The target was the insertion element IS402-like domain-containing protein from Lactobacillaceae.

Target sequence: MIGYPSDITRQQFELIRPDLEAVRQRTRPRQVDLYEIFNAVLYILRTGSQWRQLPHDFPKWQTAYGYFRRWSEPIDEVGHSQLDLILKKLSIKADYAWVVRHPLHSSF

Starting nanobody, numbered sequentially rather than by an antibody scheme: DVQLVESGGGLVQPGGSLRLSCAASESISSFLFLAWYRQGPGEQRELVAVIDDDGNTSYADSVKGRFTISRDNAKNMVYLLMSNLRPEDTAVYYCNRLLSPPWGQGTQVTVSS

All structures and effects on binding described here were computed, and only experiments could confirm them.

The first mutant, p.Asn56Lys + p.Pro101Glu, was predicted to improve binding. In the nanobody's CDR2, Asn56 had made no steady contact, whereas the longer lysine formed a hydrogen bond to the backbone of target Ser91. Position 101 in CDR3 had no steady partner before or after. Framework Gln44 also gained contacts with target Thr47 and Ser49, although some packing was lost elsewhere. Neither mutation could be credited alone, and both entered the working design.

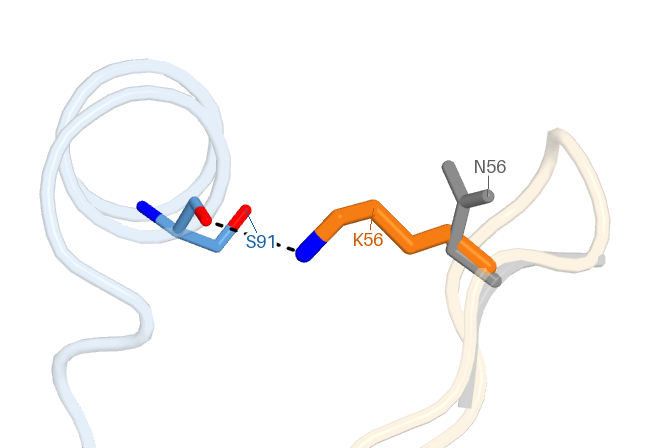
Close-up of p.Asn56Lys near Ser91, with the old side chain in gray, the new one in orange and target residues in blue. In every panel, a dashed line is a polar contact in that particular model; some don't hold up in repeat predictions, and the text doesn't count them.

The combination p.Phe33Trp + p.Asp53Arg + p.Asp54Tyr was predicted to impair binding severely, and no reliable complex emerged. CDR1 Phe33 had rested against target Leu87 and Lys88, and both CDR2 aspartates had formed salt bridges with that lysine. Removing two negative charges and adding a positive one probably made this site unfavorable.

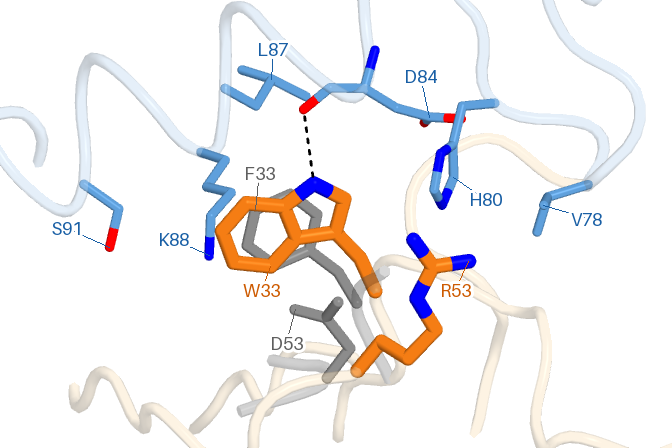
p.Phe33Trp and p.Asp53Arg with target His80, Asp84, Leu87 and Lys88.

For p.Asp53Tyr + p.Tyr59Trp, the prediction was a large impairment, with no dependable binding position. Tyrosine could not replace the salt bridge from Asp53 to target Lys88. CDR2 Tyr59 had only grazed target Trp98, making the lost charge the likelier cause.

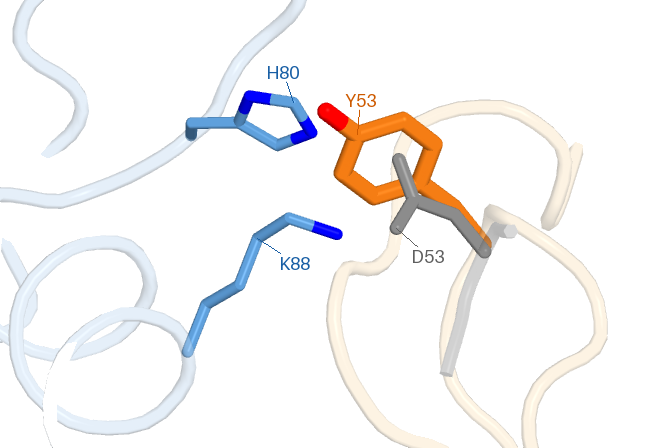
p.Asp53Tyr with target His80 and Lys88.

Binding was predicted to be impaired by p.Phe33Tyr + p.Lys56Ser. Tyr33 kept the packing on target Leu87 and Lys88, reached Trp98 and formed a hydrogen bond to the Lys88 backbone. However, the short Ser56 lost the bond to target Ser91, and the nanobody shifted, so the added contacts may have come at the expense of overall fit.

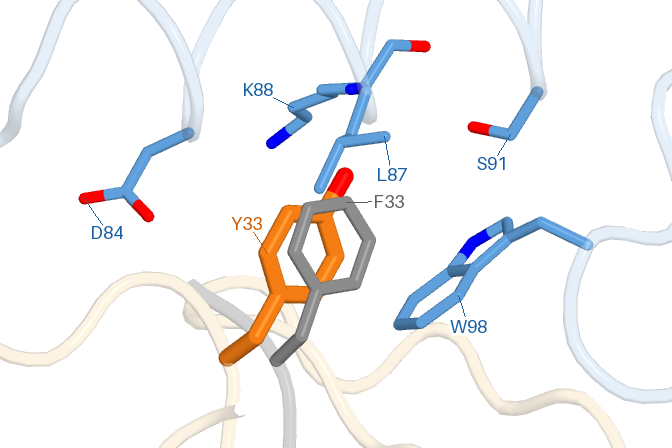
p.Phe33Tyr with target Leu87, Lys88, Ser91 and Trp98.

With p.Asp52Met + p.Asp54Pro, predicted binding was greatly impaired and the nanobody could not be placed with confidence. Both aspartates had paired with target Lys88. Neither replacement carried a charge, and proline may also have distorted the CDR2 turn.

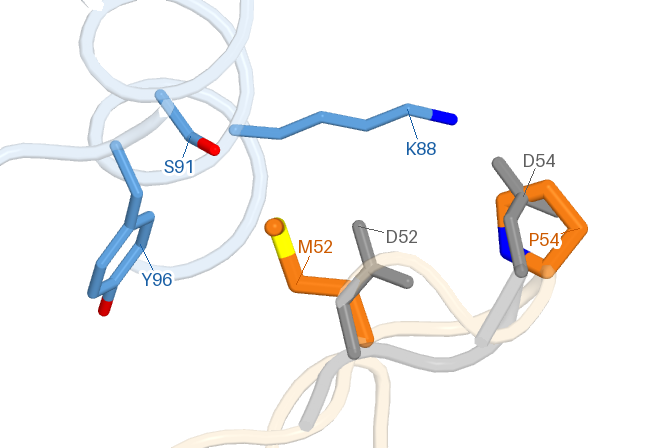
p.Asp52Met and p.Asp54Pro with target Lys88, Ser91 and Tyr96.

The pair p.Phe33Tyr + p.Val50Ile was predicted to impair binding strongly and gave no reliable complex. Phe33 had lain against target Leu87 and Lys88, and CDR2 Val50 against target Trp98. Both mutations added only a little bulk, suggesting limited room around this hydrophobic patch.

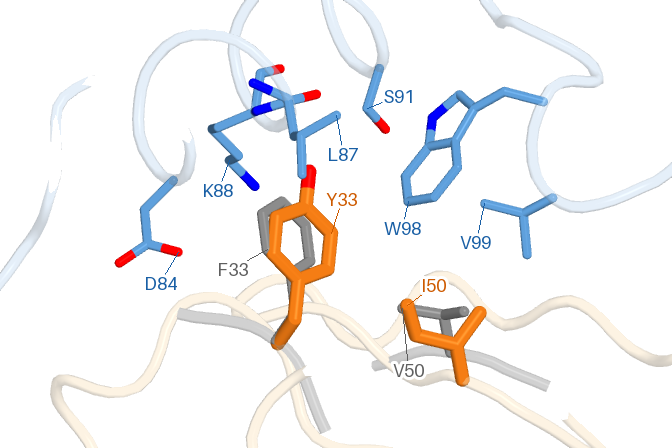
p.Phe33Tyr and p.Val50Ile with target Leu87, Lys88, Trp98 and Val99.

The mutant p.Asp53Pro + p.Asp54Glu + p.Tyr59Ile was predicted to impair binding severely, leaving its placement unresolved. Glutamate preserved the charge at position 54 but lengthened the side chain, while proline removed another partner of target Lys88. Tyr59 had been peripheral, so disruption of the acidic turn seemed the more plausible explanation.

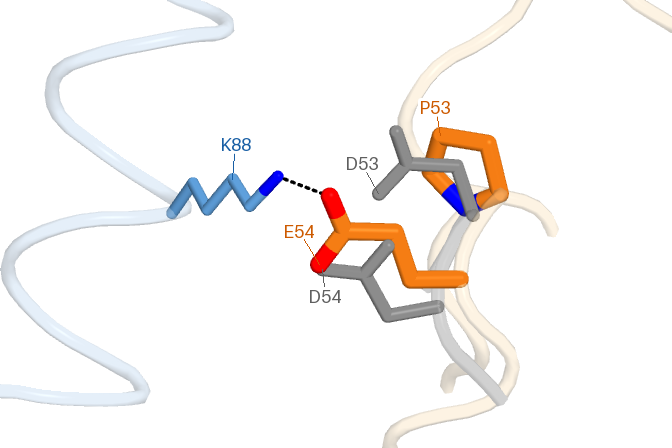
p.Asp53Pro and p.Asp54Glu with target Lys88.

Predicted binding improved with p.Ser58Asn + p.Ser100Gly. CDR2 Ser58 had packed against target Trp98, whereas asparagine lightly brushed Ser91, Tyr96, Ala97 and Trp98. CDR3 position 100 had no steady contact in either form. Nanobody Phe33 and Ala60 gained packing on target Trp98 and Val99, respectively, so the benefit may have come from better seating against this loop. Both mutations were carried forward.

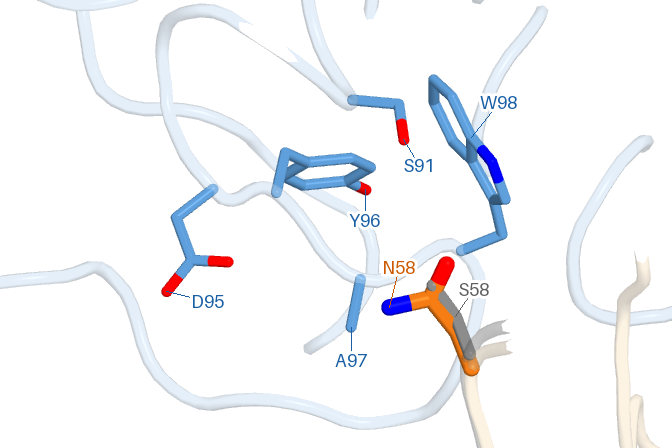
p.Ser58Asn with target Ser91, Tyr96, Ala97 and Trp98.

A large impairment of binding was predicted for p.Leu32Lys + p.Phe33Tyr, which yielded no trustworthy complex. CDR1 Leu32 had packed against target His80, Asp84 and Leu85, and Phe33 against Leu87, Lys88 and Trp98. Making both positions more polar probably weakened this packing, and the new positive charge may have been unwelcome near Lys88.

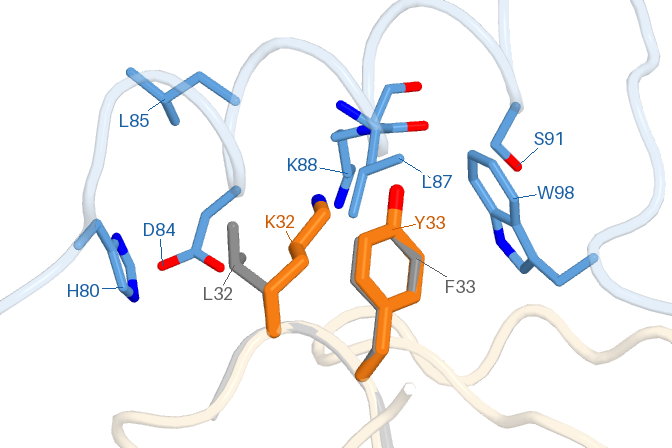
p.Leu32Lys and p.Phe33Tyr, laid onto the earlier design's pose, with target His80, Asp84, Leu85, Leu87, Lys88 and Trp98.

The triple mutant p.Asp52Trp + p.Tyr59Leu + p.Leu98Arg was predicted to impair binding greatly and had no convincing placement. It removed a salt bridge to target Lys88 and put a charge where CDR3 Leu98 had packed against target Leu45. Either could have been costly, whereas Tyr59 had merely skimmed target Val99.

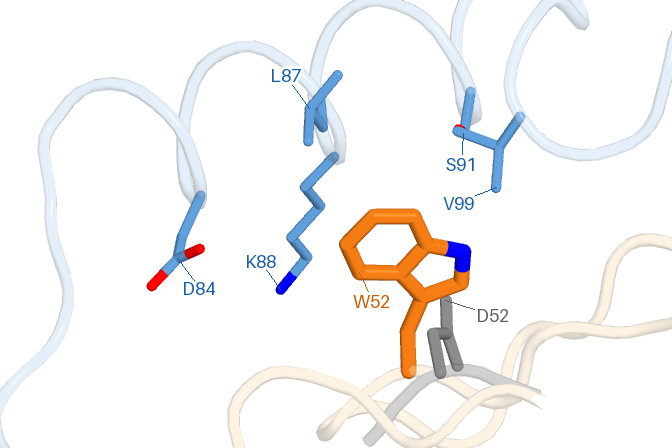
p.Asp52Trp with target Asp84, Leu87, Lys88 and Val99.

Introducing p.Ser30Lys + p.Phe33Trp + p.Leu98Trp was predicted to impair binding. CDR1 position 30 kept its backbone hydrogen bond to target His80. Trp33 added packing and a hydrogen bond at target Asp84, and the nanobody's new Trp98 reached beyond target Leu45 to Leu87 and Trp98. Although nanobody Gln44 lost its packing on target Thr47, the mostly expanded contacts did not explain the result.

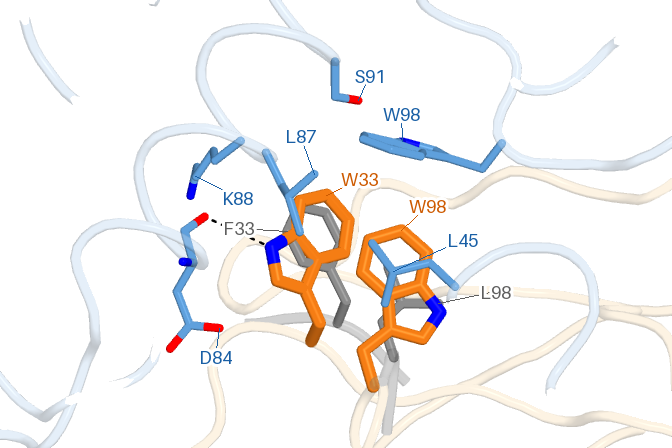
p.Phe33Trp and p.Leu98Trp with target Leu45, Asp84, Leu87, Lys88 and Trp98.

For p.Asp52Asn + p.Leu98Trp, binding was predicted to be severely impaired, and no reliable complex formed. Asparagine kept the shape of Asp52 but lacked the charge that had paired with target Lys88. The tryptophan, replacing a leucine against target Leu45, had still allowed a complex in the previous mutant, which pointed tentatively to the lost charge.

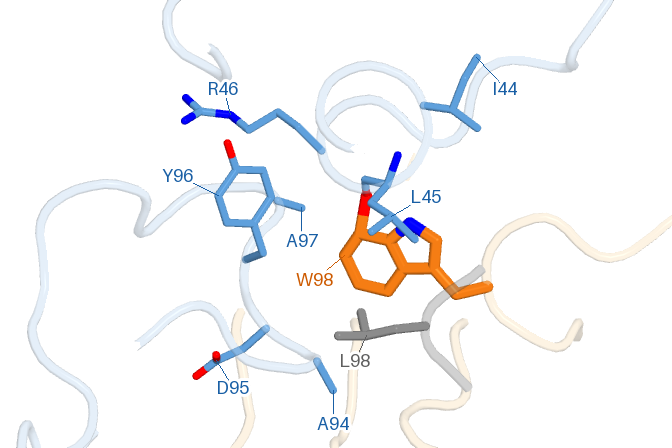
p.Leu98Trp with target Ile44, Leu45, Arg46 and Tyr96.

The set p.Ser30Arg + p.Lys56Ser + p.Tyr59Arg was predicted to improve binding. Arg30 retained the backbone bond to target His80 and added packing on Val78, plausibly through its long side chain, while nanobody Leu32 gained contact with target Lys88. Arg59, like the tyrosine, only grazed target Val99. Ser56 gave up the hydrogen bond to target Ser91, which was therefore dispensable here. All three joined the working design.

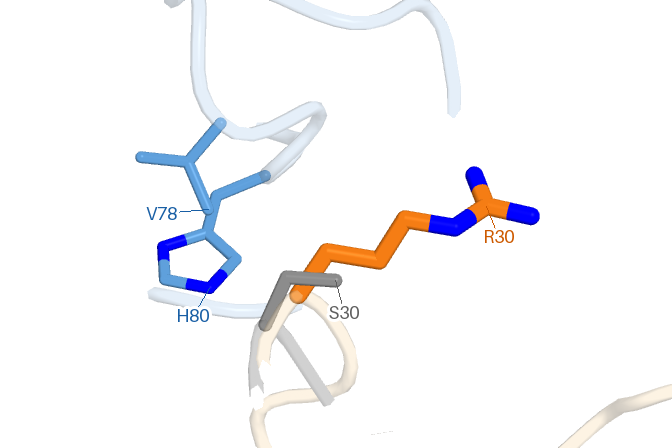
p.Ser30Arg with target Val78 and His80.

Binding was predicted to be strongly impaired by p.Asp53Trp + p.Leu99Val. Trp53 packed against target Lys88 and Ile92, but the salt bridges from both positions 53 and 52 disappeared. In CDR3, Leu99 had contacted target Val41, Ile44, Leu45 and Phe68; the shorter valine lost the first two while picking up Leu83. Both charge pairing and hydrophobic fit appeared to suffer.

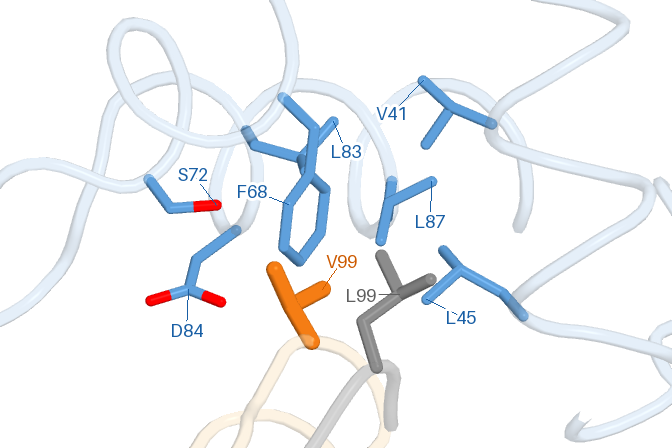
p.Leu99Val with target Val41, Leu45, Phe68 and Leu83.

The mutant p.Arg30Lys + p.Glu101Pro was predicted to impair binding greatly. Lys30 kept the backbone bond to target His80 but lost Val78. Position 101 again had no steady partner, yet nearby Leu99 moved from target Val41 and Ile44 toward Leu83 and Leu87, and framework Arg45 lost its hydrogen bond to target Gly48. The restored proline may have acted indirectly by reshaping CDR3.

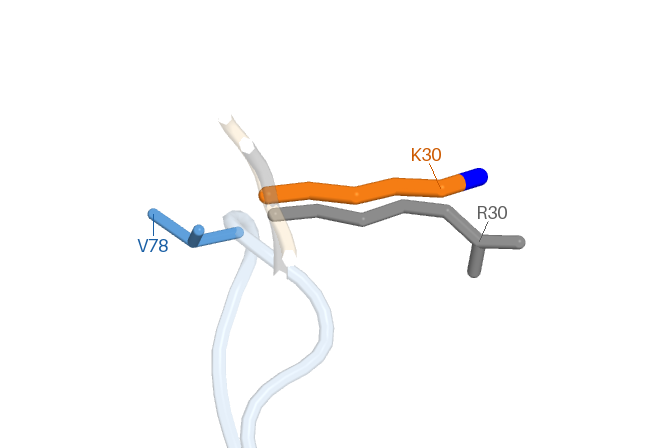
p.Arg30Lys with target Val78.

With p.Leu32Phe + p.Asn58Gln, predicted binding was essentially unchanged. Phe32 kept the leucine's contacts with target His80, Asp84 and Lys88 and added Leu85. Gln58 retained the packing on target Trp98 and formed a hydrogen bond to its backbone. The larger side chains seemed tolerated but brought no net gain, and neither was adopted.

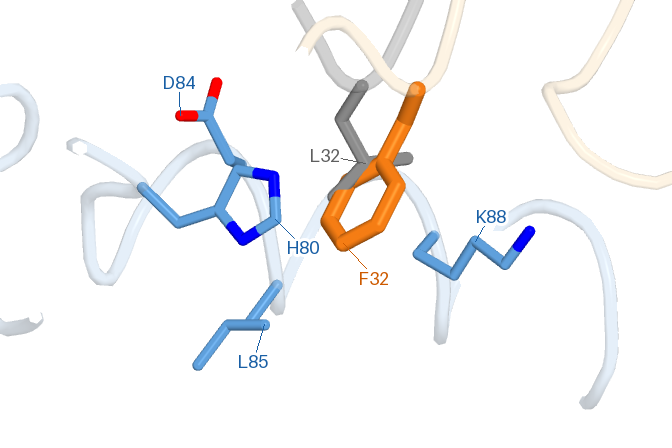
p.Leu32Phe with target His80, Asp84, Leu85 and Lys88.

A severe impairment of binding was predicted for p.Leu32Ile + p.Asp53Pro + p.Asn58Gln. Ile32 preserved the leucine's contacts, and Gln58 added hydrogen bonds to the backbone of target Tyr96 and Trp98. Pro53, however, lost the salt bridge to target Lys88 and made no steady contact. Because Gln58 had just been tolerated, the proline was the likeliest cause.

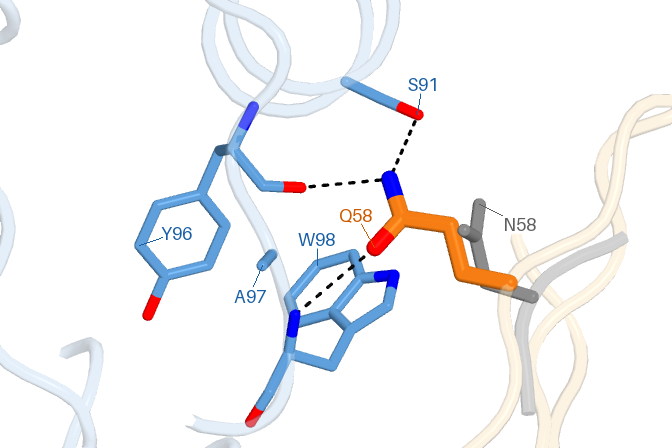
p.Asn58Gln with target Ser91, Tyr96, Ala97 and Trp98.

The pair p.Arg30Tyr + p.Asp52Ile was predicted to impair binding strongly. Tyr30 only brushed target Val78 and His80, which arginine had engaged firmly. Ile52 packed against target Lys88 and Val100 in place of the salt bridge. The nanobody shifted, and its Phe33 and Leu98 both lost contact with target Trp98, suggesting that added hydrophobic contact could not replace the ionic anchor.

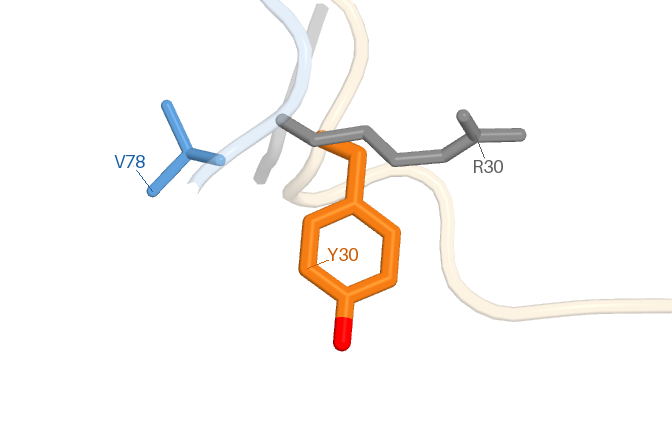
p.Arg30Tyr with target Val78.

The best design overall differed from the start by p.Ser30Arg + p.Asn56Ser + p.Ser58Asn + p.Tyr59Arg + p.Ser100Gly + p.Pro101Glu. It was predicted to improve binding greatly over the starting nanobody, with moderate confidence in the modelled interface.

Final sequence: DVQLVESGGGLVQPGGSLRLSCAASESISRFLFLAWYRQGPGEQRELVAVIDDDGSTNRADSVKGRFTISRDNAKNMVYLLMSNLRPEDTAVYYCNRLLGEPWGQGTQVTVSS

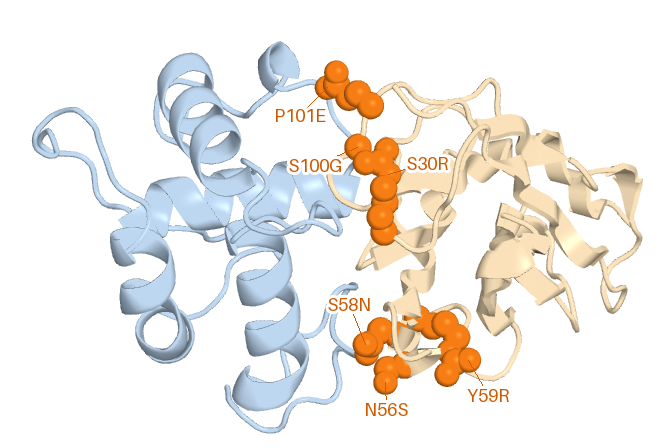
The final complex, with the target in pale blue, the nanobody in pale orange and side chains that differ from the start as orange spheres.

The predictions favored, above all, keeping nanobody Asp52, Asp53 and Asp54 around target Lys88. Every mutant that altered this cluster fared much worse, although each carried more than one mutation. They also favored hydrophobic side chains of the existing size: Phe33 against target Leu87, Lys88 and Trp98, Val50 against Trp98, Leu98 against Leu45 and Trp98, and Leu99 against Val41, Ile44, Leu45 and Phe68. The nanobody framework shared the interface, with Tyr37, Gln44, Arg45 and Leu47 making hydrogen bonds along target residues 43 to 49, and Ala60 and Asp61 meeting target Val99 and His102.

At the edges, the favored nanobody residues were arginine at position 30 beside target Val78, leucine or phenylalanine at 32, and an amide side chain at 58 beside target Trp98. Arg59, Gly100 and Glu101 accompanied predicted gains despite having little or no direct contact. The changes to avoid were loss of negative charge near target Lys88, proline in the CDR2 turn, larger rings at positions 33 and 98, and a shorter side chain at 99, even where they offered additional contacts.